# An antibody Fv against a bacterial KTSC domain-containing protein

Our starting design is an antibody Fv that rests loops from both its heavy chain (HC) and light chain (LC) on a bacterial KTSC domain-containing protein. All structures and binding effects described here are computed, not measured.

Target: MTDWVYVRSSAIRKVGYESASQRMYIDFNDSDPYYEFYGVPESVFKEFVNADSVGRYYHDYIKDQYDC

Starting design: VH: EVQLVESGGGLVQPGGSLRLSCAASGFTFSDYEMNWVRQAPGKGLEWVGEIDIKLNRYTTHYAESVKGRFTISRDDSKNSLYLQMNSLKTEDTAVYYCARTVFLKFRGSIWVDVLDPWGQGTTVTVSS VL: DIVMTQTPLSLSVTPGQPASISCKSSQSLEIIFGVIYLNWVLQKPGQSPQRLIYEASNRHSGVPDRFSGSGSGTDFTLKISRVEAEDVGVYYCMQNRDGRTFGQGTKLEIK

Folding the sequences together gives this model.
Amino acid sequence: MTDWVYVRSSAIRKVGYESASQRMYIDFNDSDPYYEFYGVPESVFKEFVNADSVGRYYHDYIKDQYDC
Amino acid sequence: EVQLVESGGGLVQPGGSLRLSCAASGFTFSDYEMNWVRQAPGKGLEWVGEIDIKLNRYTTHYAESVKGRFTISRDDSKNSLYLQMNSLKTEDTAVYYCARTVFLKFRGSIWVDVLDPWGQGTTVTVSS
Amino acid sequence: DIVMTQTPLSLSVTPGQPASISCKSSQSLEIIFGVIYLNWVLQKPGQSPQRLIYEASNRHSGVPDRFSGSGSGTDFTLKISRVEAEDVGVYYCMQNRDGRTFGQGTKLEIK
Repeated sequence: MTDWVYVRSSAIRKVGYESASQRMYIDFNDSDPYYEFYGVPESVFKEFVNADSVGRYYHDYIKDQYDC
Repeated sequence: EVQLVESGGGLVQPGGSLRLSCAASGFTFSDYEMNWVRQAPGKGLEWVGEIDIKLNRYTTHYAESVKGRFTISRDDSKNSLYLQMNSLKTEDTAVYYCARTVFLKFRGSIWVDVLDPWGQGTTVTVSS
Repeated sequence: DIVMTQTPLSLSVTPGQPASISCKSSQSLEIIFGVIYLNWVLQKPGQSPQRLIYEASNRHSGVPDRFSGSGSGTDFTLKISRVEAEDVGVYYCMQNRDGRTFGQGTKLEIK
């Protein structure tokens, strides 16, 4: 079961997470389909969706940090 | 004031087609995701489907009961939402409502969605 | 699909008395940080549905404080501390974790 959280930013619409497999999904506003990231700790997912700017957090801590 | 007004309901035979419209006013229609919800006579509410905004490429999602038979579209220049219903069945008999998705800020960057407002409904009867 | 089950389906209440409606989901509606994808909607006689409660316990603007929602995981409750004549109608729970599905509805009447 993927848990989806809407974040409503200029770039990211929602983020999905599967804790059992440590898979994270990002639905960018103008992209279809989802981008998938592997080996993402739940703590990173939680920091990401609670960040003041999810776009900046993505750039600084997610992009190029996890296999997709 | 925010208003949604459905139209186009009527009597149709099984296997037939019908197109519903929802006219929006009092808000920037193009900024909001839109939904269709129906209610069979004497029964509860059933979500039919949704359509996203232009930024998200007007992506649609449907309830399994209508997938392949119903198509949701919108015309932002006319502030209008549409439901094309094909291959109609007697179980499609219902009052059809349009409803706007509104996102409410919950915590941090997290938003939650609600349906508000709902239109008055338009009645579709599928009968021989 | 996430199935929503309401009990009771019908409720007759003396004015001024409390009412309680249960809603159970076939899967958890709760994710991290207590985000809960459970809503309550009211349909008054002859009217369109209207928003009531979102995120399990948050009242929408204009909803009287005699309405309260609670619950977590798969078990949720809507309570009305003192039922008034204007509260008559059908109450639906709705999940928005995966698509949208409604419970069967609970018809509230005044006896």

Numbering is sequential along each chain, and residues without HC or LC belong to the target.

HC E33 and HC D52 form salt bridges with R13, and HC E33 also pairs with R8. CDR-H3 lies along V5 to R8, hydrogen-bonding backbone to backbone with the strand residue Y6. CDR-L1 leans on the helix at F45 and K46, while CDR-L3 meets the target's N-terminus. This is the current lead until a design outranks it.

## The Y6 strand and the N-terminus

HC W111, in CDR-H3, makes that backbone bond with Y6 and rests against V7 and R8. Is HC W111→A likely to strengthen binding? No, it is predicted to be neutral. Alanine keeps the bond and touches Y6. HC S109 gains hydrogen bonds to R8 and D52, and HC R107 to N50, while some packing on R8 and M1 goes. These shifts may offset the missing ring, and the swap is set aside.

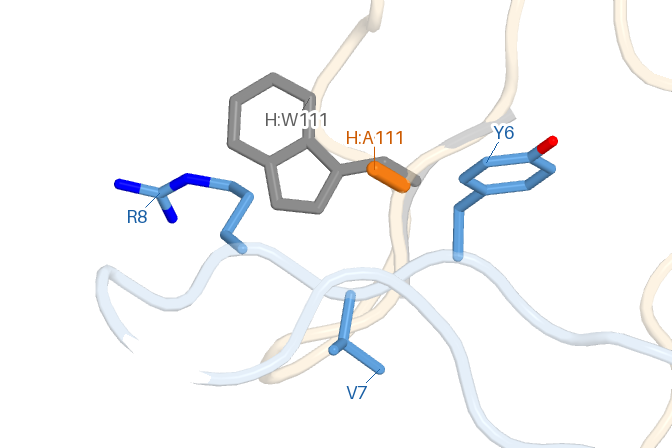
HC W111→A beside Y6, V7 and R8, with the old side chain gray, the new one orange and target residues blue. Only one of the repeated predictions is pictured each time, with dashes for its possible hydrogen bonds; the text follows the consensus of the predictions, so the two can differ.

Consider LC R97→N, replacing a CDR-L3 arginine that lies against M1 and forms a salt bridge with D3. Does it raise, lower or preserve predicted binding? It lowers it. No reliable bound arrangement emerges, but a short, neutral asparagine presumably cannot replace the charge pairing.

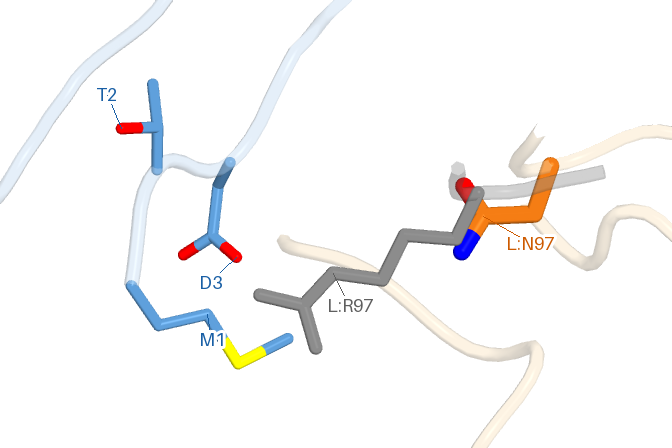
LC R97→N beside M1, T2 and D3.

HC N56, in CDR-H2, only grazes R13 and N29. Is HC N56→E + LC R97→Q, which also replaces the partner of D3, a stronger binder? No, it is predicted to be weaker. The binder's placement is uncertain. Losing the arginine is a plausible cause, though the glutamate may contribute.

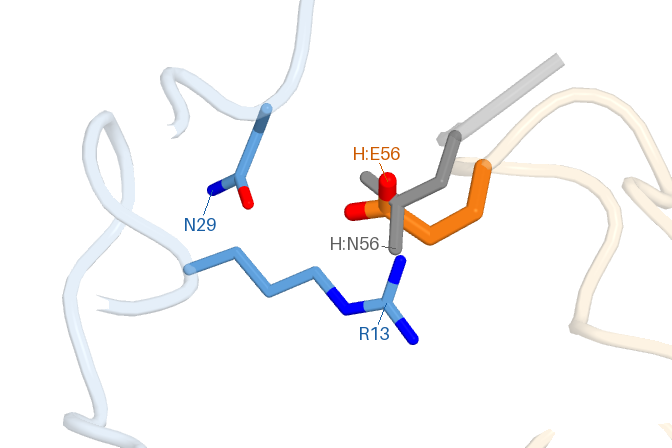
HC N56→E beside R13 and N29.

## CDR-H3 at the end of the helix

HC G108 brushes N50. Would you expect HC G108→P to push affinity up or down? Down, according to the prediction. There is no dependable structure to inspect, but proline restricts the backbone and lacks an amide hydrogen, either of which could upset this loop.

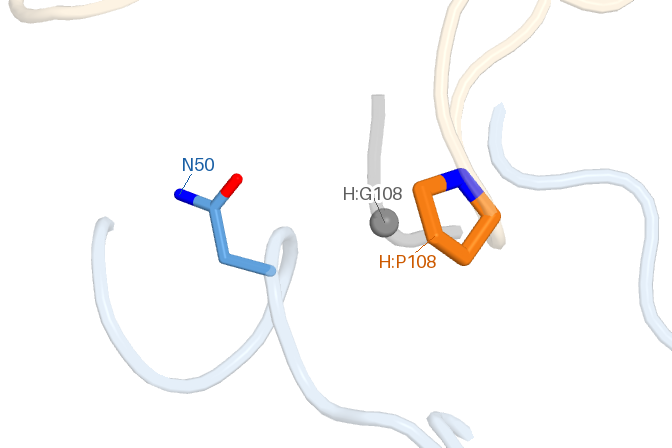
HC G108→P beside N50.

Next along the loop, HC S109 hydrogen-bonds to the backbone of A51, and HC I110 nestles against V5 and V49. Does HC S109→R + HC I110→F enhance binding? No, it reduces predicted binding. The complex cannot be modelled with confidence. The larger side chains may crowd the site, though we cannot blame either individually.

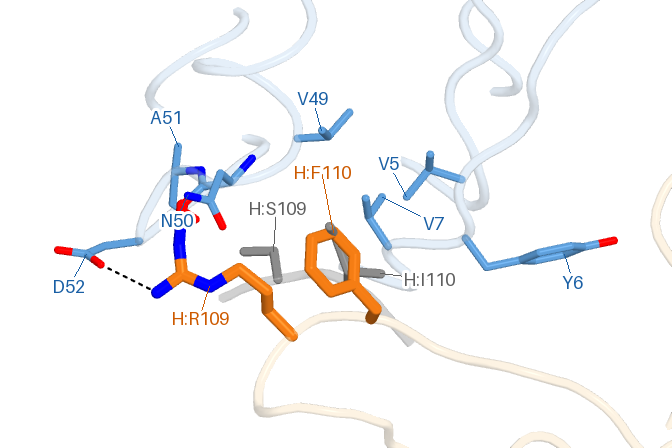
HC S109→R + HC I110→F beside V5 to V7 and V49 to D52.

## From R13 back to the first strand

HC D52, in CDR-H2, pairs its charge with the strand residue R13. Is HC D52→L likely to strengthen binding? Yes, the predicted gain is large, and this becomes the current lead. Leucine packs against R13, and HC N56 gains a hydrogen bond to the backbone of N29. Arginine has a long hydrocarbon stem, so with HC E33 already supplying a negative charge, a nonpolar neighbour may suit it better than another acid that must shed water.

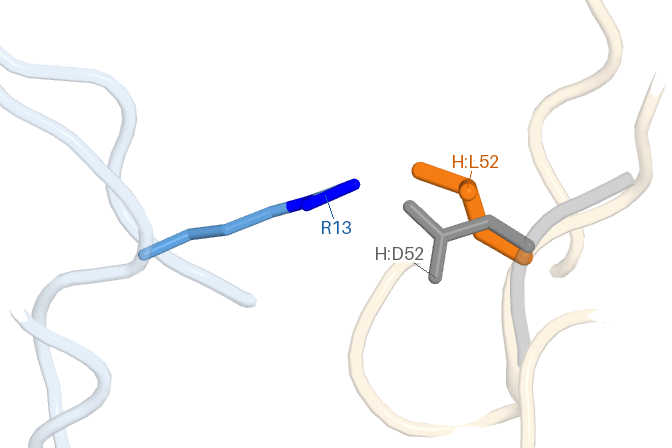
HC D52→L beside R13.

Now consider LC R97→G, removing the side chain that holds M1 and D3. Does predicted binding rise, fall or hold? It falls. Glycine merely skims W4, and LC F33 loses contact with F45. Together with the asparagine result, this suggests that the position needs arginine's reach and charge.

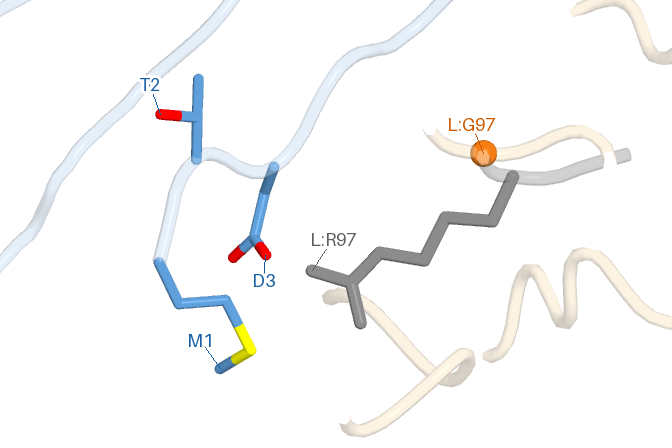
LC R97→G beside M1, T2 and D3.

In the current lead, HC W111 covers Y6, V7 and R8 and keeps its backbone bond to Y6. Is the HC W111→L variant a stronger binder? Yes, it is predicted to be stronger, and we carry it forward. Leucine preserves those contacts. HC S109 gains a backbone bond with R8 and HC I110 regains V49, although HC F103 lets go of R8. Leucine may let the loop settle while retaining packing that alanine could not offer.

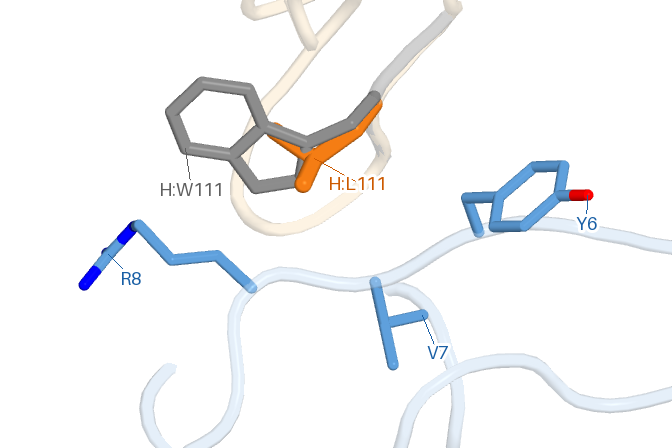
HC W111→L beside Y6, V7 and R8.

## Around N29 and R13

HC L55 rests on N29, and HC N56 hydrogen-bonds to that residue's backbone and side chain. Which way does HC L55→Y + HC N56→D push affinity? Down, and steeply, in the prediction. Tyrosine touches R13 and N29 and bonds to the backbone of F28 and N29. Aspartate forms a salt bridge with R13 but sits near the negative D27, and HC L52 loses its packing on R13. Repulsion and displaced contacts may outweigh the new bonds.

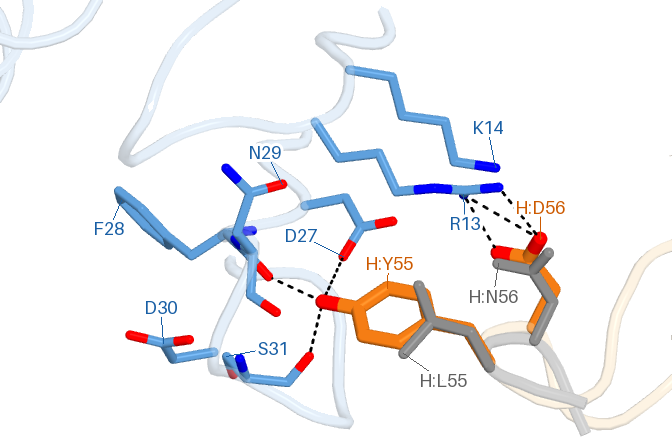
HC L55→Y + HC N56→D near R13, D27, F28 and N29, with the old binder laid onto the new pose.

HC E33, in CDR-H1, forms a salt bridge with R13, while HC F103, in CDR-H3, lies against Y6. Does HC E33→Y + HC F103→Y enhance binding? No, predicted binding drops sharply. Without a trustworthy structure, this design cannot tell us whether lost charge or added bulk is responsible.

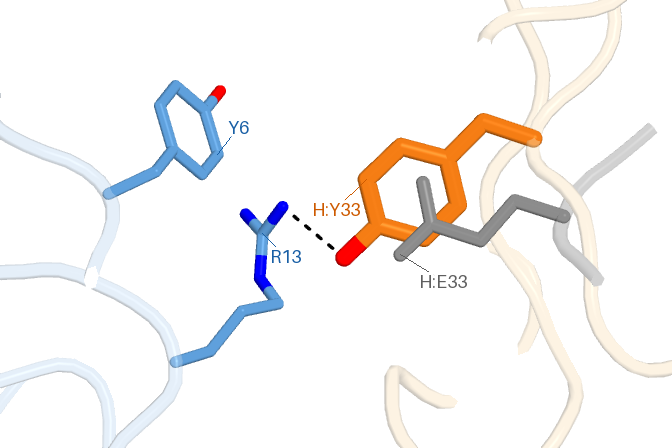
HC E33→Y with Y6 and R13.

## R8 and the surface under CDR-L1

HC K105, in CDR-H3, sits near the likewise positive R8, and LC V35, in CDR-L1, has no lasting contact with the target. Is HC K105→E + LC V35→L likely to strengthen binding? Yes, the prediction improves, and both swaps join the current lead. Glutamate forms a salt bridge with R8, the backbone of HC G108 also bonds to R8, and the longer leucine reaches V5. Both the charge reversal and the added packing plausibly help, but their shares are unknown.

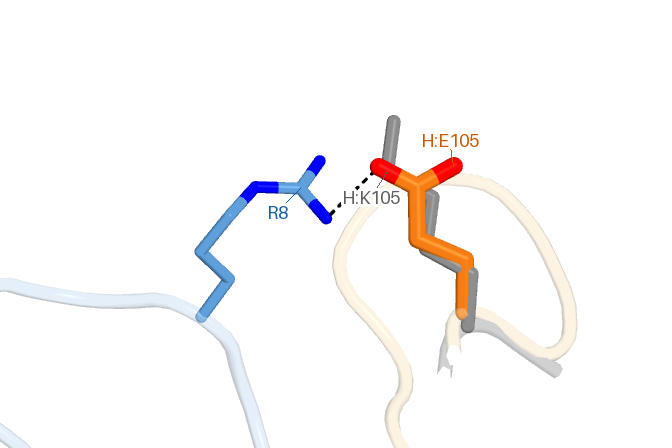
HC K105→E beside R8.

Consider HC R107→H + LC I31→H, where the arginine lightly touches N50 and the isoleucine leans on D3. Does this raise, lower or preserve predicted binding? It lowers it. HC H107 remains marginal, while LC H31 bonds to the backbone of D3 and contacts D3, V5 and F45. Its neighbour LC I32 loses V5 and picks up E42. A polar ring may be disturbing nonpolar packing, although the heavy-chain swap could matter too.

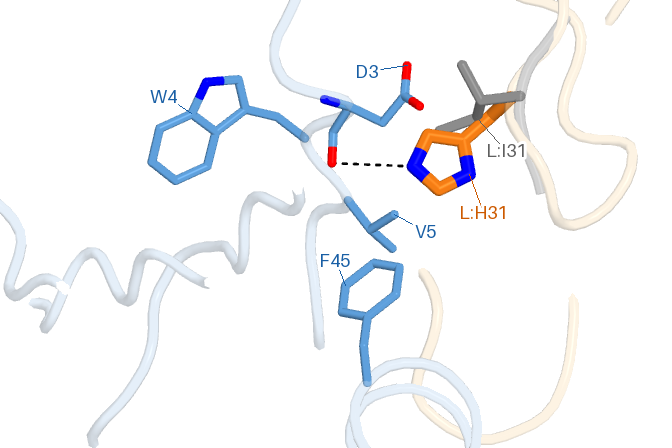
LC I31→H among D3, W4, V5 and F45.

## Across the heavy-chain loops

HC L52 and HC L55 lie against R13 and N29 respectively. Does HC L52→E + HC L55→D move affinity up or down, do you think? The computed direction is down. Glutamate keeps the packing on R13 and adds a salt bridge. Aspartate makes a backbone bond with D30 but brings like charges together. HC N56 shifts toward R13, losing its bond to the backbone of N29, and HC R57 loses its bond to D30. Added acid seems to unsettle this loop's grip.

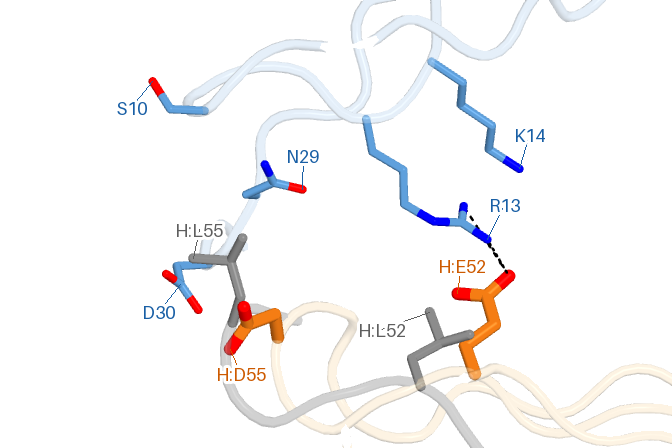
HC L52→E + HC L55→D near R13, N29 and D30.

HC G108 now bonds to R8 through its backbone. Does HC G108→S enhance binding? No, predicted binding is essentially unaltered, so glycine stays. Serine keeps that bond, touches N50 and bonds to its backbone, while HC R57 reaches S31. The position apparently tolerates a small side chain, though the contacts do not explain why the additions bring no gain.

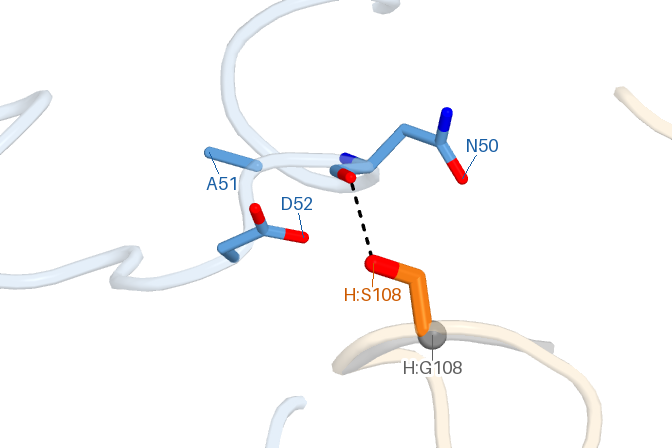
HC G108→S beside N50, A51 and D52.

HC E33 still pairs with R13. Is the variant with HC E33→Y alone a stronger binder? No, it is predicted to bind about as well, and glutamate stays. Tyrosine hardly meets R13, and LC I2 loses a contact with M1. The salt bridge therefore looks dispensable here. That casts suspicion on HC F103→Y, or the combination, in the earlier pair of tyrosines, although the lead has changed since then.

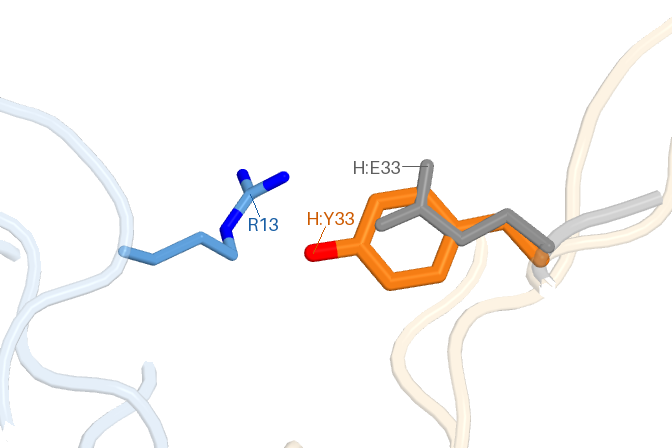
HC E33→Y beside R13.

## The whole interface

The best design of the series carries HC D52→L + HC K105→E + HC W111→L + LC V35→L, and its predicted binding is far better than that of the start.

Final design: VH: EVQLVESGGGLVQPGGSLRLSCAASGFTFSDYEMNWVRQAPGKGLEWVGEILIKLNRYTTHYAESVKGRFTISRDDSKNSLYLQMNSLKTEDTAVYYCARTVFLEFRGSILVDVLDPWGQGTTVTVSS VL: DIVMTQTPLSLSVTPGQPASISCKSSQSLEIIFGLIYLNWVLQKPGQSPQRLIYEASNRHSGVPDRFSGSGSGTDFTLKISRVEAEDVGVYYCMQNRDGRTFGQGTKLEIK

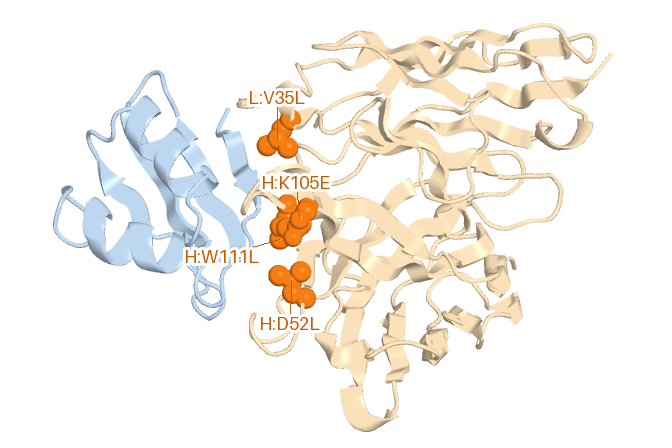
The final complex, with the target pale blue, the binder pale orange and side chains that differ from the start as orange spheres.

What does this target want from a binder? Along V5 to R8, the predictions favor backbone hydrogen bonds from CDR-H3 supported by moderately sized nonpolar side chains, with HC I110 retained and leucine at HC 111. They favor leucine against R13 at HC 52, and arginine facing D3 at LC 97. An acid near R8 at HC 105 and a leucine reaching V5 at LC 35 are favored as a pair. The best design also keeps HC F103 on Y6, HC L55 and HC N56 on N29, and nonpolar CDR-L1 residues against the helix.

The predictions argue against proline at HC 108, enlarging HC 109 and HC 110 together, and designs that place CDR-H2 acids near D27 or D30. On this surface, an extra salt bridge or hydrogen bond is not enough to predict a gain, so check what happens to its neighbours as well.